# Designing a minibinder against a bacterial lipoprotein

An exposed strand edge poses a chemical problem: its backbone offers hydrogen bonds, but a binder must also accommodate the mixed side chains around it. On this bacterial lipoprotein, those included hydrophobic, acidic and basic groups. All structures and binding effects described here were computed, not measured.

Target sequence: MSIRQRFRLGMLTVALLGGWTASATTQLRVDVTQLSQEADAVVHGVVRRVESRWSGDGRRIVTDIEVQVTDPLKGQPGNTVLVTQPGGEVGDIGQTVHGLATFKKDEEVVVFLQKRGATAFRVAGMAQGKFQVRRDEAGKPAMAIPEHSDALLLDPVTRKPTTATEKPRTLEELKATVRAALKKGSTP

Starting 64-residue binder: QYKYQKYHITIFIKKNGNEITIEIDIPYDYGDGEDDDEDNFFGNDEVDEIFELIRRAKIKLEKQ

Predicted complex (target, then binder):
């Protein structure tokens, strides 16, 4: 083995010949109250750019997501926020990190964000920290649709698998829940 | 036992209509979000080495 290699054995599984996908991303379930309290920023906005690139050191693929802020629900994120997360495709090489939120240009979203370095954010709770805003008809309220992923969710108390998921709600109900969570977490 | 949270990652390279796929599980034991290495991005040294090998293989294939 090269002295320049640093291995963390036991946690790397390479299944080049195995066709089974028994593994999944496993994460603790979080609700909107927890996401609100743990996030550094909560943003209602519109995705303006999704672009995959090699990292600055060239060692991995990352995706930049630029969100134009319509309504800053928590924090002071400015007019535009940058979300950076691992994965994406550059040319013929790519990486998928299962359980991450996905983004499409022009998508209207509510996202729960944690600071990452000086200038960027990550999505708190992976896919759990993203809601798609859907406007189906004029005169009806916009809906906030929770993003689903192939992650296995665990109950945060029992550590056992759970099928409990967020339900769609109106955008205004989601915003009200965020604001209520911030008041409860504040000490008068 | 299921105490671990983990990330399941698929890495792929495409060439001439073919695709090689590598699946990797990475544990969450980089901390519980508060003190984890945010610069790691789930890409620990093992994942980075696999990415580098795939990238080098792609360059060699392109040279013929």
């Amino acid at each position: 083995m090269s002295i320049r290699q640093r291995f963390r054995l036991g946690m790397l599984t390479v299944a080049l010949l195995g066709g089974w996908t028994a593994s999944a991303t496993t994460q603790l379930r979080v609700d909107v109250t927890q996401l609100s309290q743990e996030a550094d920023a909560v943003v209602h906005g519109v995705v303006r750019r999704v672009e995959s690139r090699w990292s600055g050191d060239g060692r991995r693929i990352v995706t930049d997501i630029e969100v134009q802020v319509t309504d800053p629900l928590k924090g002071q994120p400015g007019n535009t926020v940058l979300v950076t997360q691992p994965g994406g495709e550059v040319g013929d090489i790519g990486q998928t990190v299962h359980g991450l939120a996905t983004f499409k240009k022009d998508e209207e979203v509510v996202v729960f964000l944690q600071k990452r370095g000086a200038t960027a954010f990550r999505v708190a709770g992976m896919a759990q920290g993203k809601f798609q805003v859907r406007r189906d008809e004029a005169g009806k309220p916009a809906m906030a649709i929770p993003e689903h992923s192939d992650a296995l969710l665990l109950d945060p108390v029992t550590r056992k698998p759970t099928t409990a998921t967020e339900k769609p709600r109106t955008l205004e109900e989601l915003k009200a829940t965020v604001r209520a969570a911030l008041k409860k977490g504040s000490t008068p | 036992q299921y105490k671990y949270q983990k990330y399941h990652i698929t890495i792929f390279i495409k060439k001439n209509g073919n695709e090689i796929t590598i699946e990797i599980d990475i544990p969450y034991d980089y901390g519980d979000g508060e003190d984890d290495d945010e610069d790691n991005f789930f890409g620990n040294d093992e994942v980075d080495e696999i990415f580098e090998l795939i990238r080098r293989a792609k360059i060699k294939l392109e040279k013929q």

The binder's first strand paired with the target backbone from Asp92 to His98, while a long loop and a helix covered the adjoining surface. Each variant was built from and compared with the reference, the best design up to that point.

## 1. Phe12 to Arg, Ile13 to Glu, Asp39 to Ser

Under these swaps, predicted binding was worse. Arg12 kept the backbone pairing with target Gly94 and formed a salt bridge to target Glu89. Glu13 placed a charge against hydrophobic target Ile93, and Ser39 lost the backbone hydrogen bond to target Arg60. The new salt bridge apparently could not offset the costs.

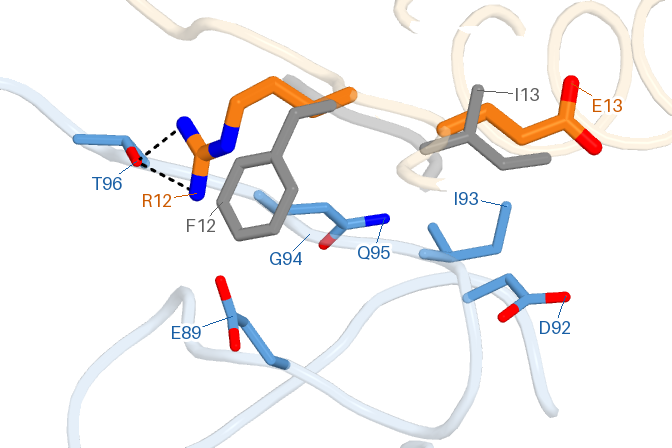
Phe12 to Arg and Ile13 to Glu near target Glu89, Ile93 and Gly94, with old side chains gray, new ones orange and target residues blue. Dashes in these pictures mark polar contacts in a single prediction; some don't hold up in repeat predictions, and the text doesn't count them.

## 2. Phe12 to Asn, Glu23 to Thr

Introducing this pair sharply decreased predicted affinity. Phe12 had rested against target Glu89 and Gly94, whereas Glu23 was peripheral. Losing the ring is a plausible cause, but the variant could not be placed reliably, so its contacts are unknown.

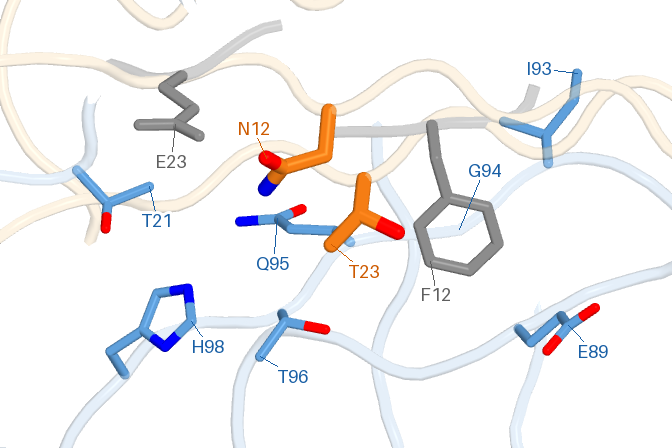
Phe12 to Asn and Glu23 to Thr, overlaid on the earlier pose, with target Thr21, Glu89 and Gly94.

## 3. Tyr2 to Val, Gln5 to Phe

The model said these swaps strengthened the interface. Phe5 gave up a hydrogen bond to the backbone of target Leu28, stayed against target Thr26 to Leu28, and reached target Leu154. Position 2 made no lasting contact in either form, so added hydrophobic packing seems the likelier explanation. This variant became the reference.

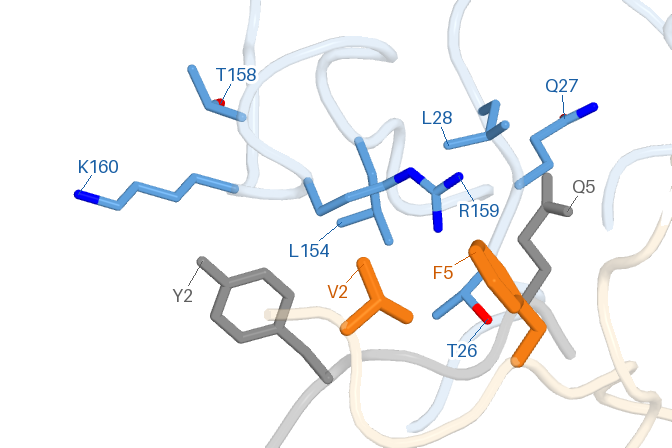
Gln5 to Phe and Tyr2 to Val, with target Thr26, Gln27, Leu28 and Leu154.

## 4. Phe12 to Tyr, Asn44 to Trp

With these swaps, computed binding was better. Tyr12 preserved the ring's packing and added a hydrogen bond to target Glu89. In the loop, Asn44 had only grazed target Arg60, while Trp44 lay against target Pro86 and Val97, a natural match for a large nonpolar face. Either could have helped, and both entered the reference.

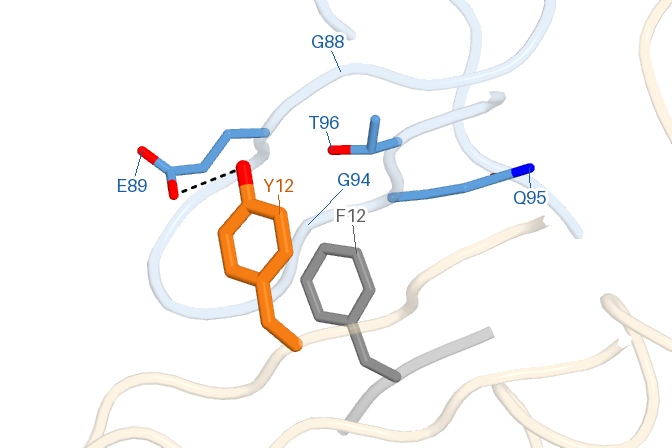
Phe12 to Tyr beside target Glu89, Gly94 and Gln95.

## 5. Ile9 to Thr, Asp32 to Asn

Introducing these swaps left predicted affinity about the same. Thr9, branched like isoleucine, stayed against target Val97 and replaced packing on target Gln95 with hydrogen bonds to that residue and the Thr96 backbone. Position 32 stayed clear of the target, and binder Tyr12 lost its hydrogen bond to target Glu89. The reference was kept.

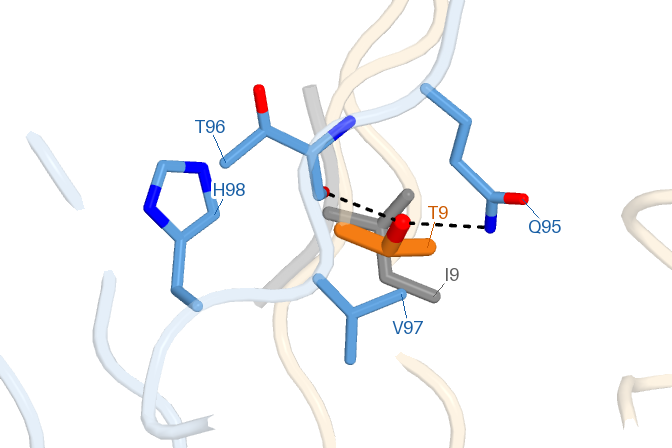
Ile9 to Thr beside target Gln95, Thr96 and Val97.

## 6. Ile26 to Val, Glu46 to Thr, Arg55 to Phe

In the model, this combination greatly weakened the interface. Arg55, on the helix, had hydrogen-bonded to the backbone of target Gly58. Phe55 could not, and met target Ile93 instead. Val26 and Thr46 only brushed the target's N-terminal segment. The binder moved and its first strand lost packing against target Gln95, but no swap can be blamed alone.

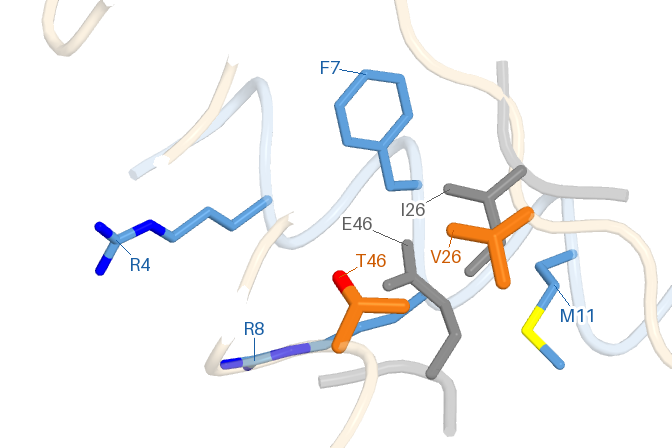
Glu46 to Thr and Ile26 to Val near target Phe7, Arg8 and Met11, with the old binder overlaid on the new pose.

## 7. Ile9 to Tyr, Tyr28 to Phe

Under this pair, predicted binding was much worse. Tyr9 kept contact with target Val97 but lost Gln95, while Phe28 lacked the hydroxyl that had bonded to the backbone of target Thr26. Since threonine had been tolerated at position 9, the ring's bulk may have been the difficulty there.

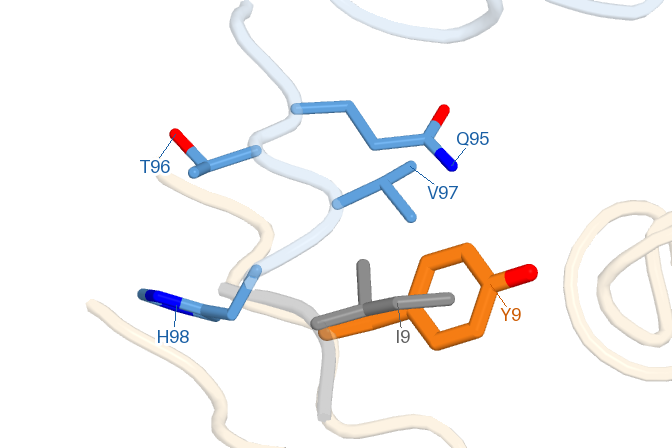
Ile9 to Tyr beside target Gln95 and Val97.

## 8. Val47 to Ser, Phe51 to Ser

Introducing these serines into the helix decreased predicted affinity. Phe51 had nestled among target Trp54, Arg60, Ile61, Ile93 and Gln95. In the rearranged complex, Ser51 bonded to the backbone of target Arg59, and the formerly marginal position 47 to target Arg60. These bonds probably compensated poorly for uncovering a largely hydrophobic patch.

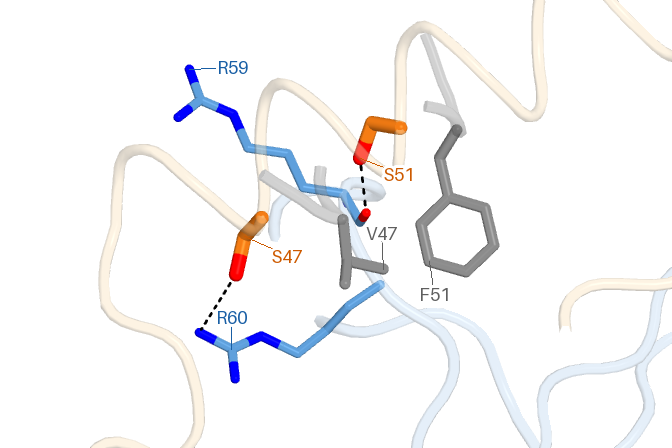
Phe51 to Ser and Val47 to Ser near target Arg59 and Arg60, with the old binder overlaid on the new pose.

## 9. Glu23 to Asn, Glu49 to Leu, Phe51 to Arg

The modelled interface was far weaker with these swaps. Arg51 left the hydrophobic patch and lay beside target Arg59, bringing like charges together. Leu49 gained contact with target Leu12, and Asn23 remained peripheral. Lost aromatic packing and repulsion could both have contributed.

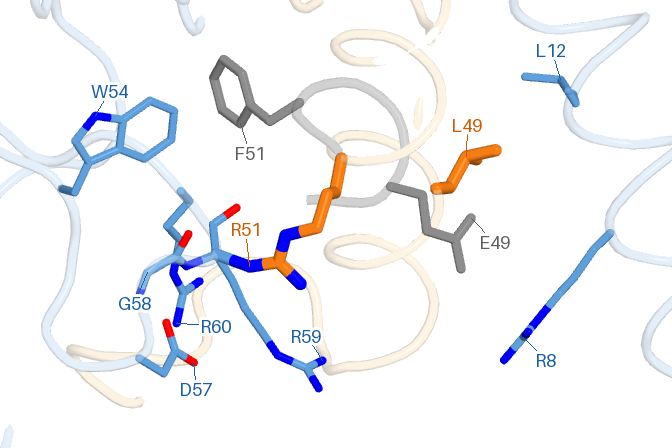
Phe51 to Arg and Glu49 to Leu, with target Leu12, Trp54 and Arg59.

## 10. Asn40 to Glu, Phe42 to Trp, Gly43 to Asn

Under these loop swaps, predicted binding was essentially unaffected. Trp42 extended its contact from target Thr84 to Gln85, Pro86 and Arg122. Asn43 bonded to target Arg60, and Glu40 made no lasting contact. However, binder Phe41 lost target Arg116 and binder Asp45 lost its salt bridge to target Arg60. Gains and losses seemed to cancel, and the reference stood.

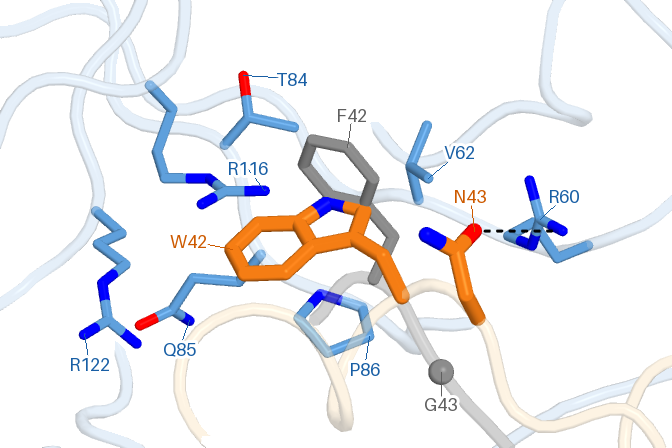
Phe42 to Trp and Gly43 to Asn, with target Arg60, Thr84, Pro86 and Arg122.

## 11. Tyr7 to Phe, Glu23 to Met

Introducing this pair made little difference to expected affinity. Phe7 lay against target Met126 as tyrosine had, suggesting that the hydroxyl was dispensable. Met23, like the glutamate, only skimmed the target's N-terminal segment. Neither swap was kept.

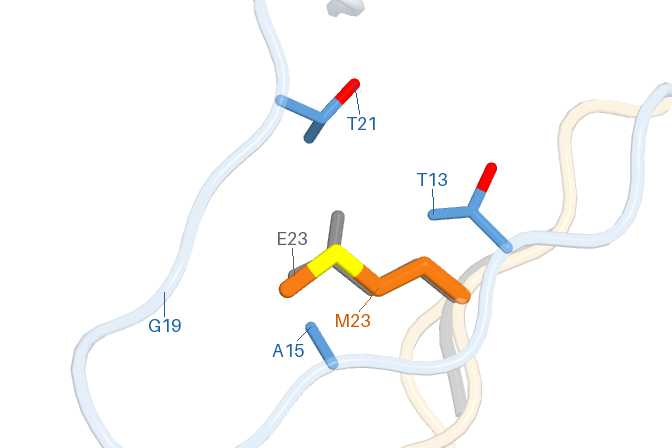
Glu23 to Met near target Thr13, Ala15, Gly19 and Thr21.

## 12. Glu19 to Ile, Asp36 to Leu, Phe41 to Pro

The model indicated that these swaps strengthened the interface. Leu36 traded a salt bridge to target Arg116 for packing against it, and paired with the backbone of target Gly117. Pro41 gave up packing against target Arg116 and Arg122, instead meeting Gln85 and bonding to Arg122 through its own backbone. Ile19 made no lasting contact.

Binder Glu38 also gained a backbone hydrogen bond to target Thr84, and binder Asp39 a salt bridge to target Arg53, although some contacts at target Thr26 were lost. Proline restricts the backbone and may have helped seat the loop. All the swaps entered the reference.

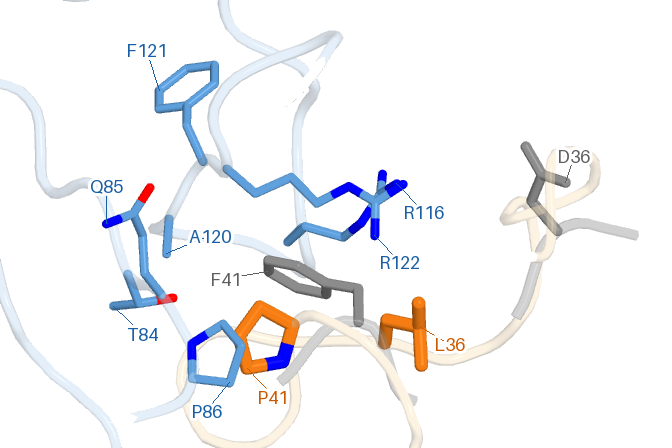
Phe41 to Pro and Asp36 to Leu, with target Gln85, Arg116 and Arg122.

## 13. Thr21 to Glu, Trp44 to Glu

With these swaps, computed binding was much worse. Glu44 abandoned target Pro86 and Val97 for Arg60, and the loop lost its contacts through binder Leu36 and Glu38. Previously unengaged, position 21 formed a salt bridge to target Arg8. Tryptophan may have been anchoring the surrounding loop.

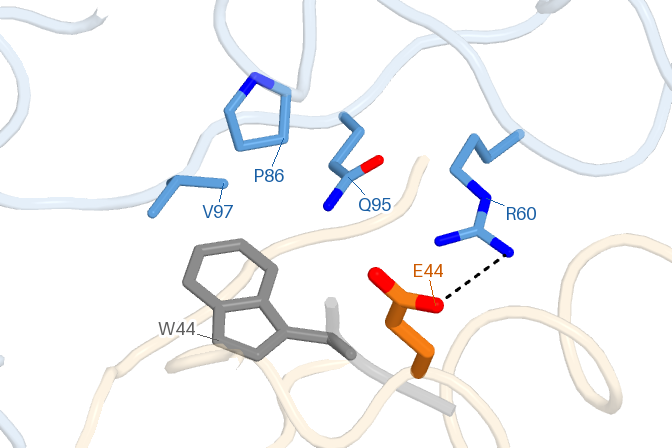
Trp44 to Glu, with target Arg60, Pro86 and Val97.

## 14. Val47 to Ile, Gln64 to Leu

Introducing these swaps lowered predicted affinity. Ile47 grazed target Gln95 just as valine had, and position 64 stayed away from the target. Binder Asn40 lost a hydrogen bond to target Arg60, but the contacts offered no clear explanation.

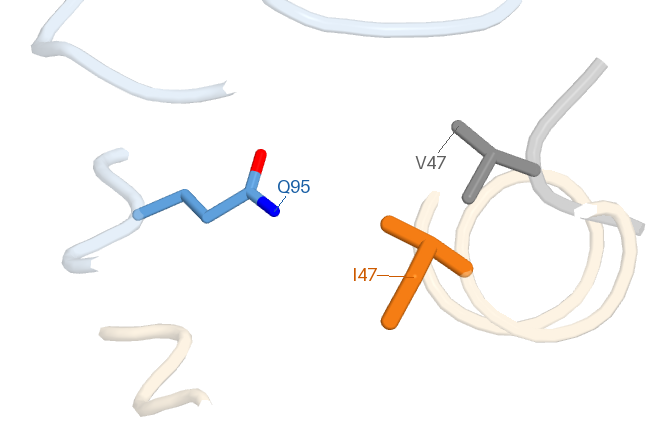
Val47 to Ile beside target Gln95.

## 15. Tyr30 to Glu, Pro41 to Phe, Phe51 to Lys

The modelled interface weakened greatly with this combination. Lys51 held none of the contacts around target Trp54, and the restored Phe41 lost target Gln85 and Arg122. Glu30 gained a salt bridge to target Arg159. Phe41 had served in earlier references, so losing the ring at position 51 is the stronger suspect.

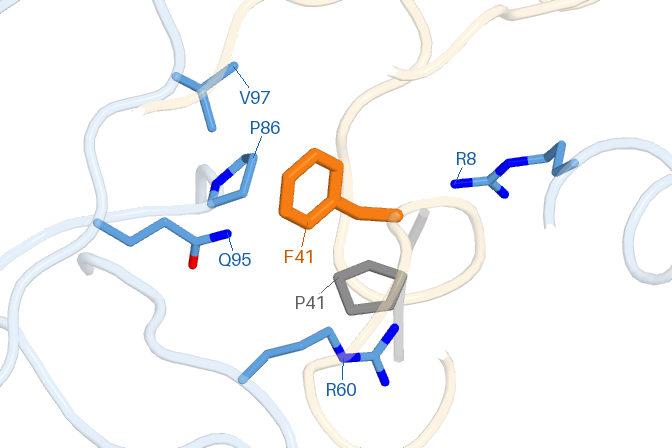
Pro41 to Phe, with target Arg8, Arg60 and Pro86, and the old binder overlaid on the new pose.

## 16. Lys3 to Tyr, Trp44 to Glu

Under this pair, predicted binding was worse. Tyr3 made new contact with target Leu154 and Pro161, and Glu44 formed a salt bridge to target Arg60. Yet the packing against target Pro86 and Val97 again disappeared, along with the contacts of binder Leu36 and Glu38. The recurrence under a different companion swap supported an anchoring role for Trp44.

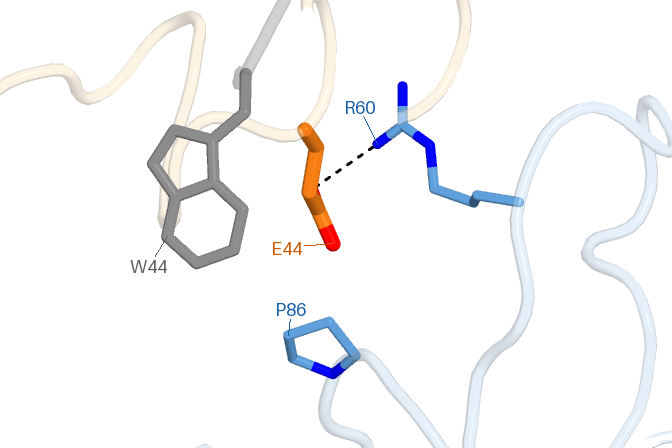
Trp44 to Glu near target Arg60 and Pro86, with the old binder overlaid on the new pose.

## What the predictions favor

Variant 12 was the best overall, with a confidently modelled interface and far better predicted binding than the start. It carried Val2, Phe5, Tyr12, Ile19, Leu36, Pro41 and Trp44.

Final sequence: QVKYFKYHITIYIKKNGNIITIEIDIPYDYGDGEDLDEDNPFGWDEVDEIFELIRRAKIKLEKQ

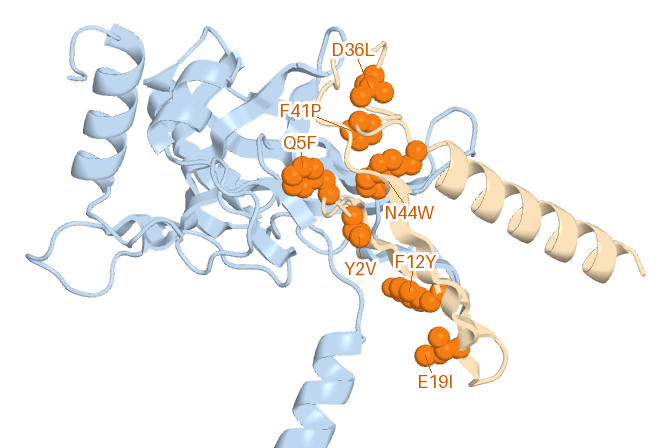
The final complex, with the target pale blue, the binder pale orange and side chains that differ from the start as orange spheres.

The predictions favored a paired strand supported by nonpolar packing. Binder Lys6, His8, Thr10, Tyr12 and Lys14 supplied backbone hydrogen bonds. Position 12 suited an aromatic ring, with tyrosine also bonding to target Glu89, and position 9 suited a compact, branched side chain. Nearby, Phe5 met target Gln27, and either Tyr7 or Phe7 covered target Met126.

Beyond the strand, the favored design placed Phe51 against target Trp54, Ile61 and Ile93, and Trp44 against target Pro86 and Val97. Leu36 and Pro41 accompanied a well-seated loop, acidic Asp39 and Asp48 met the target's arginines, and Arg55 bonded to the backbone of target Gly58.

Although no swap was tested alone, every variant that replaced the ring at position 12, 44 or 51 with a polar or charged side chain was predicted to bind worse, even when it gained a salt bridge. The predictions favor avoiding that trade.